Side-chain changes in an antibody Fv modelled against a Pseudacidovorax DUF6156 family protein

Target sequence (possibly a single domain of the protein): MNESAQSGLRYFSSYSGRGLPLRLVGELPPEAIAHRNTCFRASYDEAGRPLCIEKLVYGAVEMRYDYRWAADGALAGVTVSEEGEAPRELVLG

Starting Fv, VH and VL: VH: EVQLVESGGGLVQPGGSLRLSCATSGFTFSDYWMSWVRQAPGKGLVWIGEVNPDGDIINYTPSLKDQFTISRDNAKNTLYLQMNSLRAEDTAVYYCTRVLGPEEDLVPGSLAYWGQGTLVTVSS VL: DIQMTQSPSSLSASVGDRVTITCRASQDIGYNLNWYQQKPGKAPKLLIYYAFILRSGVPSRFSGSGSGTDFTFTISSLQPEDIATYYCQQDESDVSTFGQGTKLEIK

The site combined a loop running from Ser14 through Arg18 to Arg23 with strand residues including Phe40, Lys55, Met63, Tyr65, Val80 and Leu90. In the starting Fv, VH CDR-H3 reached both parts, VL CDR-L2 lay near Leu90, and acidic residues from both chains met Arg18. Numbering is sequential along each chain, and residues not marked VH or VL belong to the target. All structures and binding changes were predicted computationally, and none was confirmed by measurement. Each design was compared with its parent, the best design up to that point.

The first design changed VH Pro102 to Leu. The proline had contacted Tyr15, Leu22 and Tyr65, with a backbone hydrogen bond to Tyr65. This design was a stronger predicted hit than the starting Fv and became the parent. Leucine gave up the Tyr65 contacts but kept Tyr15 and Leu22 and reached Phe40 and Met63, suggesting that a longer nonpolar side chain filled this hydrophobic patch more completely.

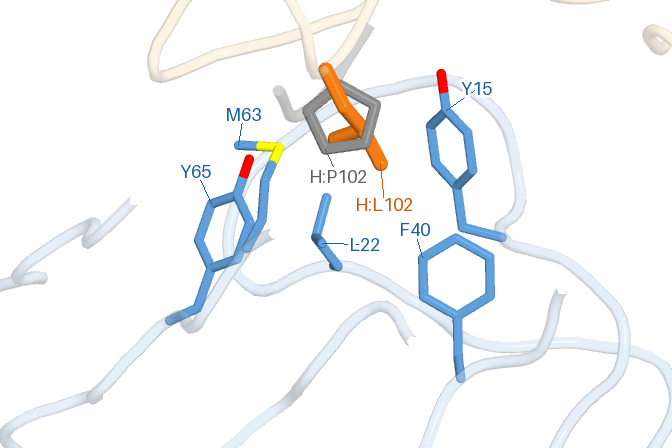
VH Pro102 to Leu beside Tyr15, Leu22, Phe40, Met63 and Tyr65, with the old side chain gray, the new one orange and target residues blue. Only one of the repeated predictions is pictured each time, with dashes for its possible hydrogen bonds; a bond that most other predictions lack is treated as absent in the text.

The next design changed VH Leu100 to Val and VH Leu106 to Ile. The former had no persistent target contact, and the latter rested against Val80 and Arg88. Relative to the parent, the pair was predicted to favor complex formation, and both changes were kept. The valine only grazed Gly17, while the isoleucine added Leu90 and a backbone hydrogen bond to Tyr65. A closer fit to the strands may have helped, although the two changes were not separated.

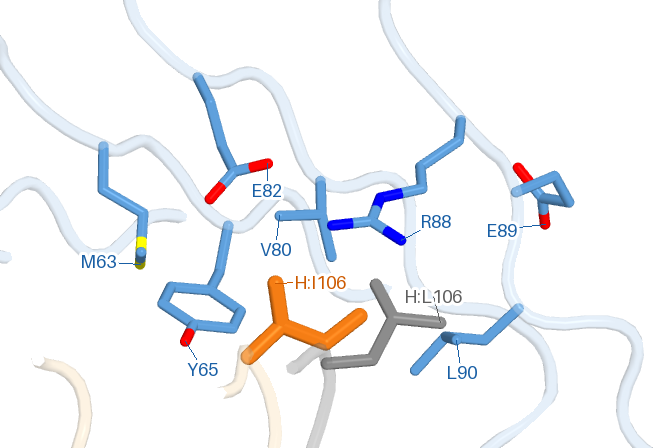
VH Leu106 to Ile with Tyr65, Val80, Arg88 and Leu90.

VH Pro108 was then changed to Ser. It had lain against Tyr15, Gly17, Arg18 and Leu22, its backbone hydrogen-bonded to that of Gly19. The design was predicted to engage the target far less tightly than the parent and was dropped. No reliable binding geometry emerged. The proline ring probably supplied both nonpolar surface and a backbone constraint that a small, polar serine could not.

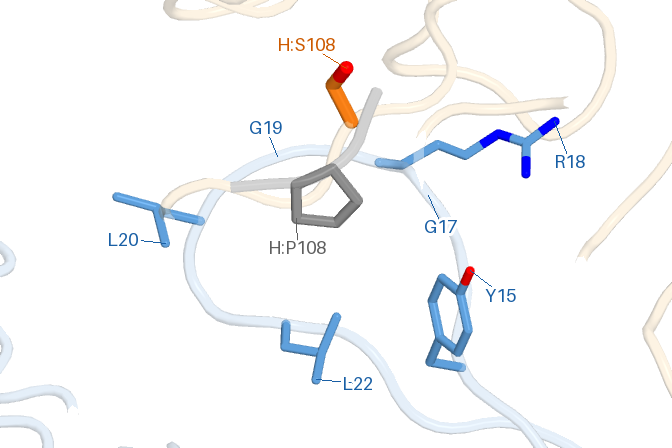
VH Pro108 to Ser with Tyr15, Gly17, Arg18, Gly19 and Leu22.

VH Val99 to Leu was combined with VH Ile106 to Leu. The valine had just reached Gly17, and the isoleucine had contacted Val80, Arg88 and Leu90 and bonded to Tyr65. Predicted affinity increased, and this design became the parent. VH Leu99 settled against Gly17 and Arg18, while VH Leu106 lost Arg88 but kept the rest. The longer reach at VH position 99 was a plausible cause, though this design alone could not show it.

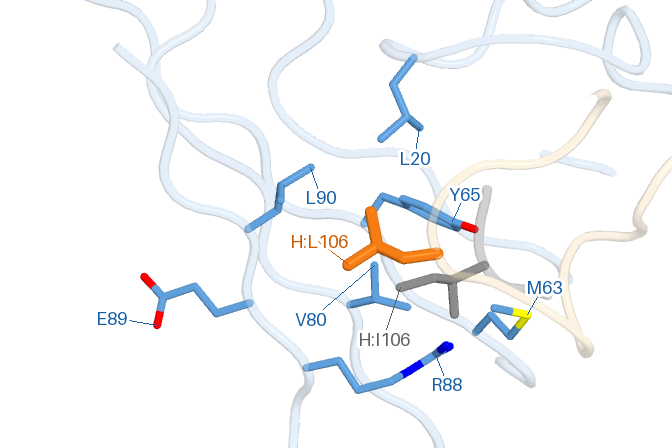
VH Ile106 to Leu with Tyr65, Val80, Arg88 and Leu90.

Another design changed VH Glu103 to Ser and VL Asp91 to Pro. The glutamate had touched Met63, close to the like charge of Glu62. The aspartate had held Arg18 through packing, a salt bridge and a backbone hydrogen bond. The result was a weaker predicted hit, and the parent was retained. The serine only brushed Met63 and Glu82, and the proline stayed against Arg18 without the salt bridge. CDR-H3 also lost backbone bonds to Tyr65 and Gly17, so either the missing charge or a shifted loop could have contributed.

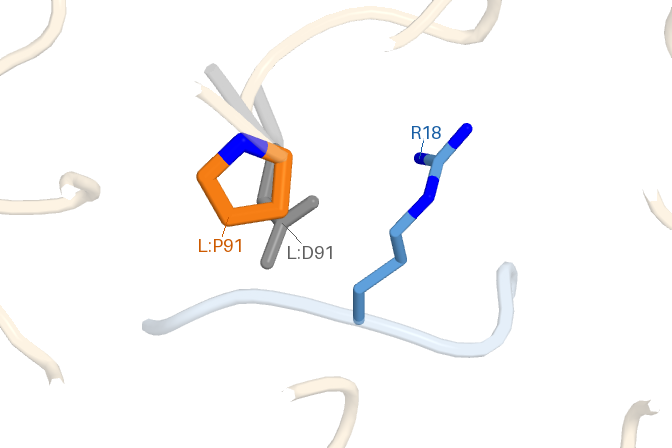
VL Asp91 to Pro with Arg18.

VH Glu103 to Ser was also made alone, removing the same side chain from beside Glu62 and Met63. It seemed to leave predicted complex formation essentially unaffected and was not adopted. The serine made no lasting target contact. Relief of charge repulsion may have offset the lost packing, and the result pointed to VL Pro91 as the likelier liability in the preceding design.

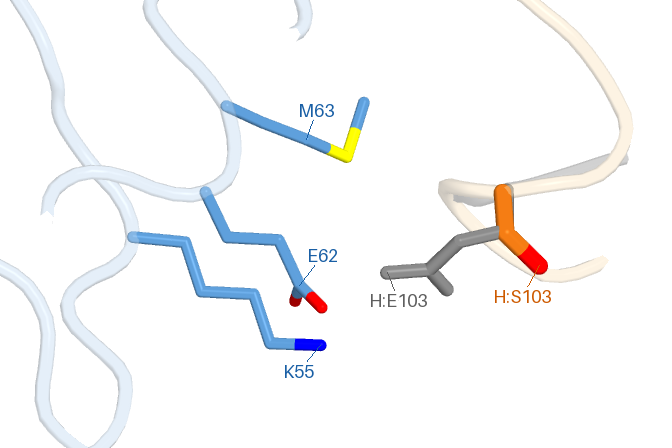
VH Glu103 to Ser with Lys55, Glu62 and Met63.

VL Tyr50 to Thr was paired with VL Ser96 to Trp. The tyrosine had covered Leu20, Leu90 and Leu92, whereas the serine had only skimmed Arg18. In the model this design engaged the target less tightly than the parent, which stayed in place. The tryptophan lay against Arg18, but the threonine kept only a slight contact with Leu20, and VH Leu106 lost Tyr65 and Leu90. Threonine was probably too small to cover the leucine cluster, although the tryptophan may also have been disruptive.

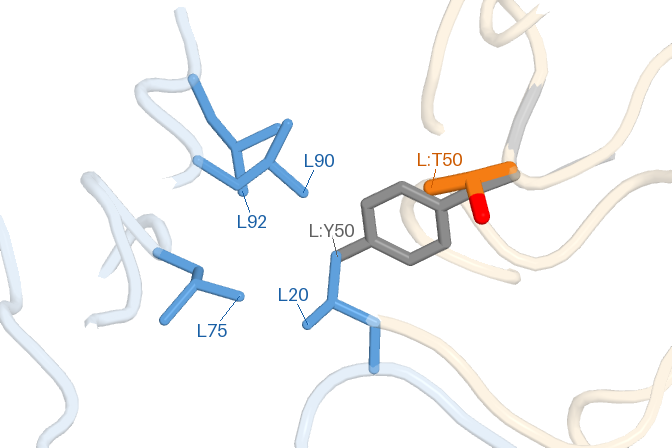
VL Tyr50 to Thr with Leu20, Leu75, Leu90 and Leu92.

The following design changed VH Leu106 to Asn and VL Ser93 to Glu. The leucine had contacted Val80 and Leu90, and the two residues had made backbone hydrogen bonds to Tyr65 and Arg18, respectively. Predicted affinity held, and the parent was unchanged. Both backbone bonds survived, as might be expected for bonds that need no particular side chain. The asparagine kept Val80 and exchanged Leu90 for hydrogen bonds to Glu82 and Arg88, suggesting that polar contacts could compensate at this edge of the site.

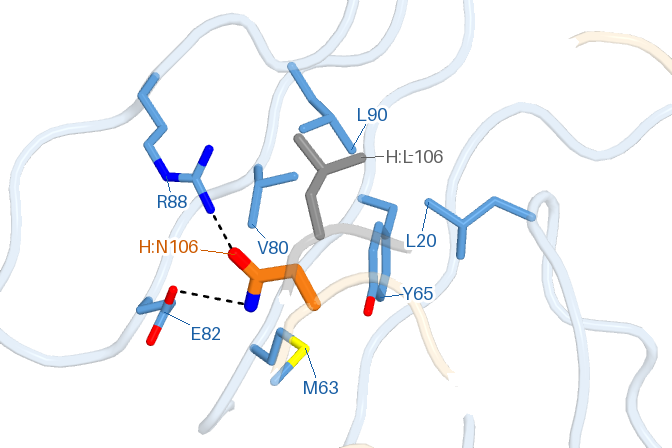
VH Leu106 to Asn with Tyr65, Val80, Glu82, Arg88 and Leu90.

VL Asp91 to Gly was made together with VL Asp94 to Leu. Both aspartates had bonded to Arg18 through their backbones, and VL Asp91 had added packing and a salt bridge. The design was a weaker predicted hit than the parent and was set aside. Of these contacts, only the backbone bonds remained, and VL Asn32 lost its hold on Gly19 and Leu20. Removing negative charge beside Arg18 and Arg23 was a likely cause.

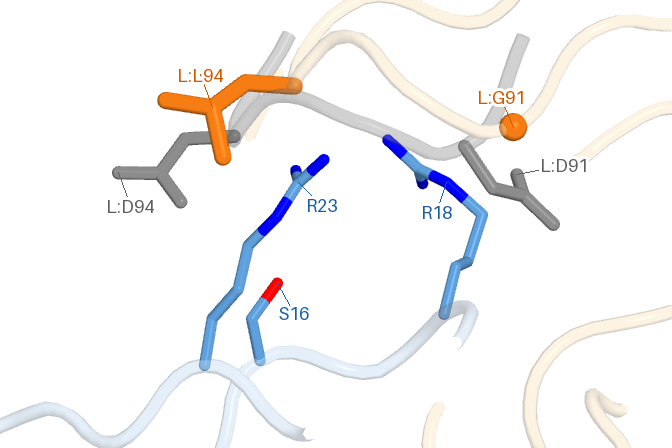
VL Asp91 to Gly and VL Asp94 to Leu with Ser16, Arg18 and Arg23.

Next came VH Val100 to His with VL Tyr31 to Ile. The valine had lightly touched Tyr15 and Gly17, and the tyrosine had lain against Leu92 and hydrogen-bonded to the Gly93 backbone. The pair was predicted to strongly disfavor complex formation and was discarded. The Fv could not be placed with confidence, so contacts offered no explanation. Crowding by histidine and loss of the tyrosine were both possible causes.

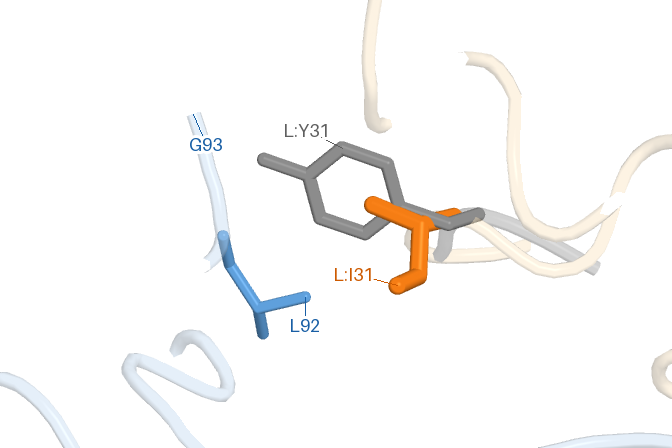
VL Tyr31 to Ile with Leu92 and Gly93.

VH Leu99 to Ala was tested with VL Asn32 to Asp. The leucine had contacted Gly17 and Arg18, while the asparagine had met Gly19 and hydrogen-bonded to the Leu20 backbone. This design was modelled as engaging the target much less tightly than the parent and was not kept. The alanine made no stable contact, and the aspartate only grazed Gly19 and Leu20. Alanine was probably too short, and aspartate lacks the amide group that can donate a hydrogen bond, but their shares of the loss were unresolved.

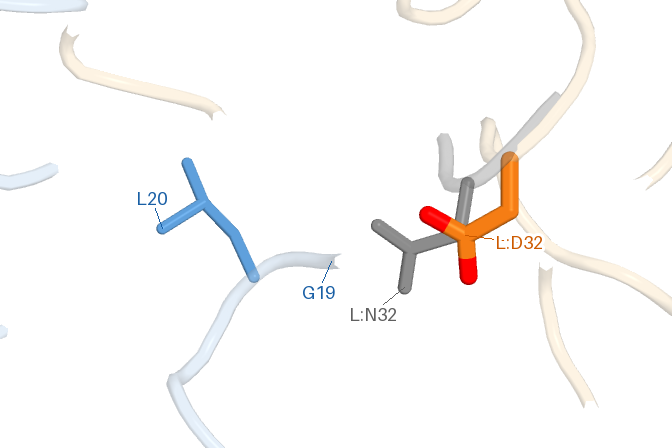
VL Asn32 to Asp with Gly19 and Leu20.

VH Leu102, by then in contact with Tyr15, Leu22, Phe40, Met63 and Tyr65, was changed back to Pro. Predicted affinity decreased sharply, and the leucine was retained. Proline regained its backbone bond to Tyr65 and still touched Tyr15, but lost Leu22, Phe40 and Met63, and VH Leu99 came away from the target loop. As in the first design, filling the hydrophobic patch appeared to matter more than that hydrogen bond.

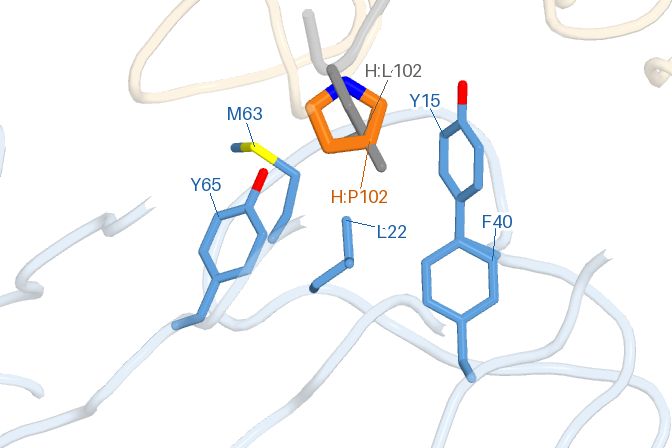
VH Leu102 to Pro with Tyr15, Leu22, Phe40, Met63 and Tyr65.

VH Leu106 to Ile was then made alone. The leucine had contacted Val80 and Leu90, with a backbone bond to Tyr65. The design was a stronger predicted hit and became the parent. Isoleucine lost that bond but spread across Val80, Arg88, Glu89 and Leu90, so its branched shape apparently suited the strand surface. This also indicated that the earlier gain from the paired changes at VH positions 99 and 106 had come from VH Leu99.

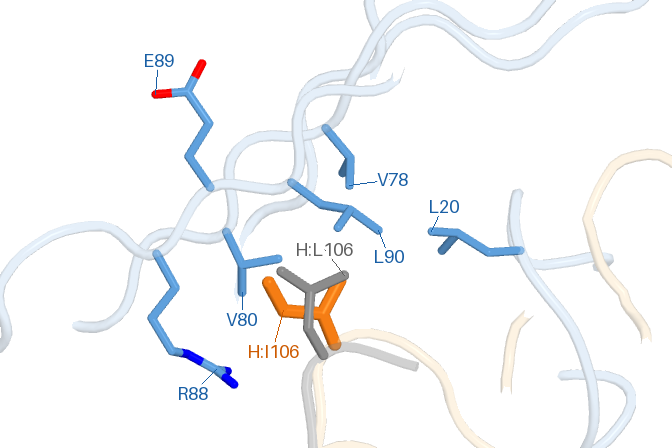
VH Leu106 to Ile with Val80, Arg88, Glu89 and Leu90.

VH Leu99, which rested against Arg18, was changed to Tyr. Relative to the parent, the change was predicted to strongly disfavor complex formation, and it was rejected. Tyrosine still contacted Arg18, but VL Asp91 lost its salt bridge to that residue and VL Asn32 lost Gly19. The large ring may have disturbed the fit around the arginine, in a space that leucine filled better than smaller or larger residues.

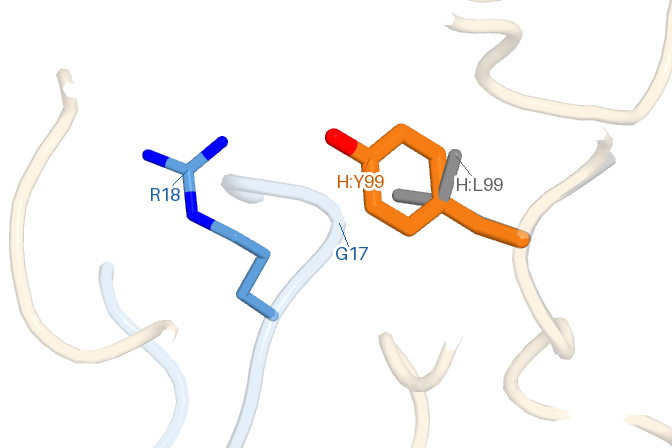
VH Leu99 to Tyr with Gly17 and Arg18.

VH Asn52 to Arg replaced a residue that had only just reached Ser14. The design was predicted to engage the target less tightly, and the parent stood. Arginine made only glancing contacts with Ser13, Ser14 and Val25, while VH Trp33 lost Tyr15 and VH Ile106 lost Glu89. The long, charged side chain found no acidic partner and may have displaced its neighbors.

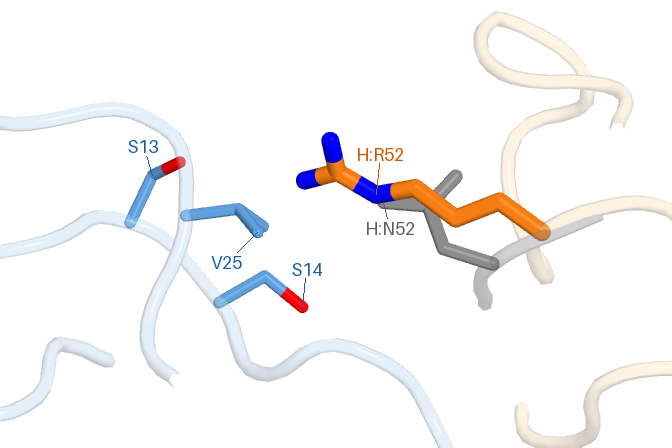
VH Asn52 to Arg with Ser13, Ser14 and Val25.

VL Asp94 to Gly was combined with VL Ser96 to Asn. The aspartate had made a backbone bond to Arg18 and a salt bridge with Arg23, and the serine had lain at the margin of Arg18. Predicted affinity decreased, and neither change was kept. The asparagine hydrogen-bonded to Arg18, but the glycine lost both interactions, and the VL Asp91 salt bridge also disappeared. A neutral hydrogen bond seemingly could not replace the charge pairing.

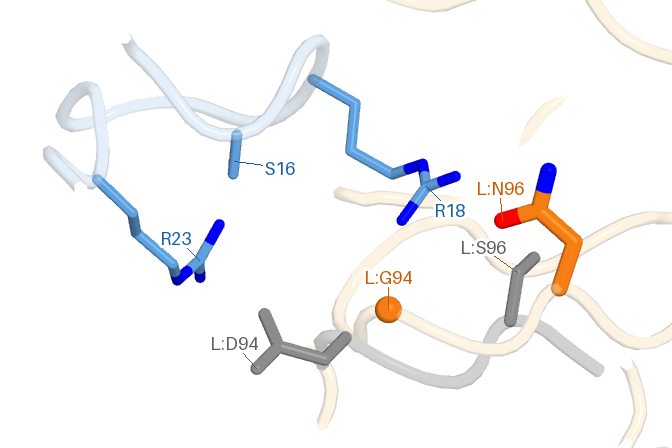
VL Asp94 to Gly and VL Ser96 to Asn with Ser16, Arg18 and Arg23.

VH Gly109 to Ile was paired with VL Asp94 to Ser. The glycine had formed a main-chain hydrogen bond with the Gly17 backbone, and the aspartate had engaged Arg18 and Arg23. The design was a far weaker predicted hit than the parent and was dropped. No dependable model of the complex was obtained. A bulky side chain may have blocked the close approach of the two backbones, though the lost charge could also have contributed.

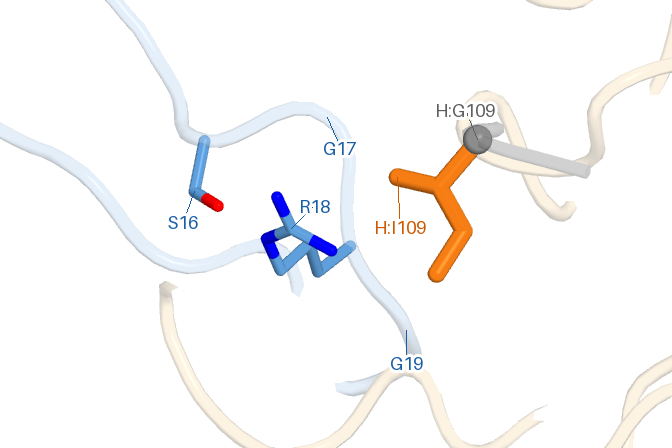
VH Gly109 to Ile with Ser16, Gly17, Arg18 and Gly19.

The best design overall carried VH Val99 to Leu, VH Leu100 to Val, VH Pro102 to Leu and VH Leu106 to Ile, with VL unchanged. Its interface was modelled with confidence, and its predicted binding was far better than that of the starting Fv.

Final Fv, VH and VL: VH: EVQLVESGGGLVQPGGSLRLSCATSGFTFSDYWMSWVRQAPGKGLVWIGEVNPDGDIINYTPSLKDQFTISRDNAKNTLYLQMNSLRAEDTAVYYCTRLVGLEEDIVPGSLAYWGQGTLVTVSS VL: DIQMTQSPSSLSASVGDRVTITCRASQDIGYNLNWYQQKPGKAPKLLIYYAFILRSGVPSRFSGSGSGTDFTFTISSLQPEDIATYYCQQDESDVSTFGQGTKLEIK

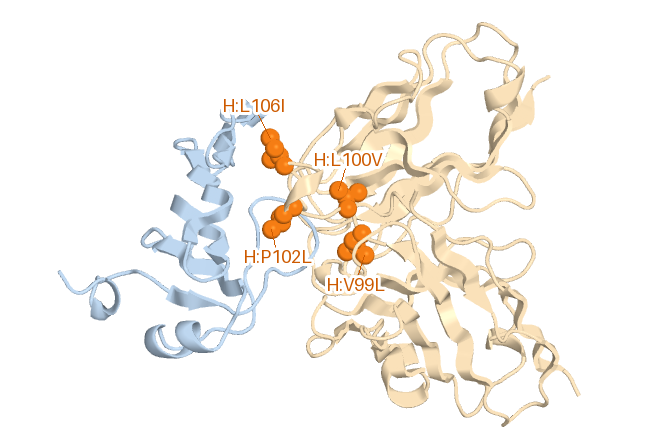
The whole final complex, with the target pale blue, the Fv pale orange and side chains that differ from the start as orange spheres.

The predictions favored aliphatic side chains of matched size in CDR-H3: leucine at VH 102 for the patch formed by Tyr15, Leu22, Phe40, Met63 and Tyr65, leucine at VH 99 against Arg18, and isoleucine at VH 106 over Val80 and Leu90. They favored keeping VH Pro108 and VH Gly109 along the backbone of the target loop. Evidence from paired changes also supported acidic residues at VL 91 and VL 94 for Arg18 and Arg23, an amide at VL 32, and tyrosines at VL 31 and VL 50 over the target's leucines. VH 103 tolerated serine, and VL 93 tolerated glutamate alongside VH Asn106. The predictions argued against proline at VH 102, serine at VH 108, arginine at VH 52, added bulk around Gly17 and Arg18, and removal of the negative charge facing the two loop arginines.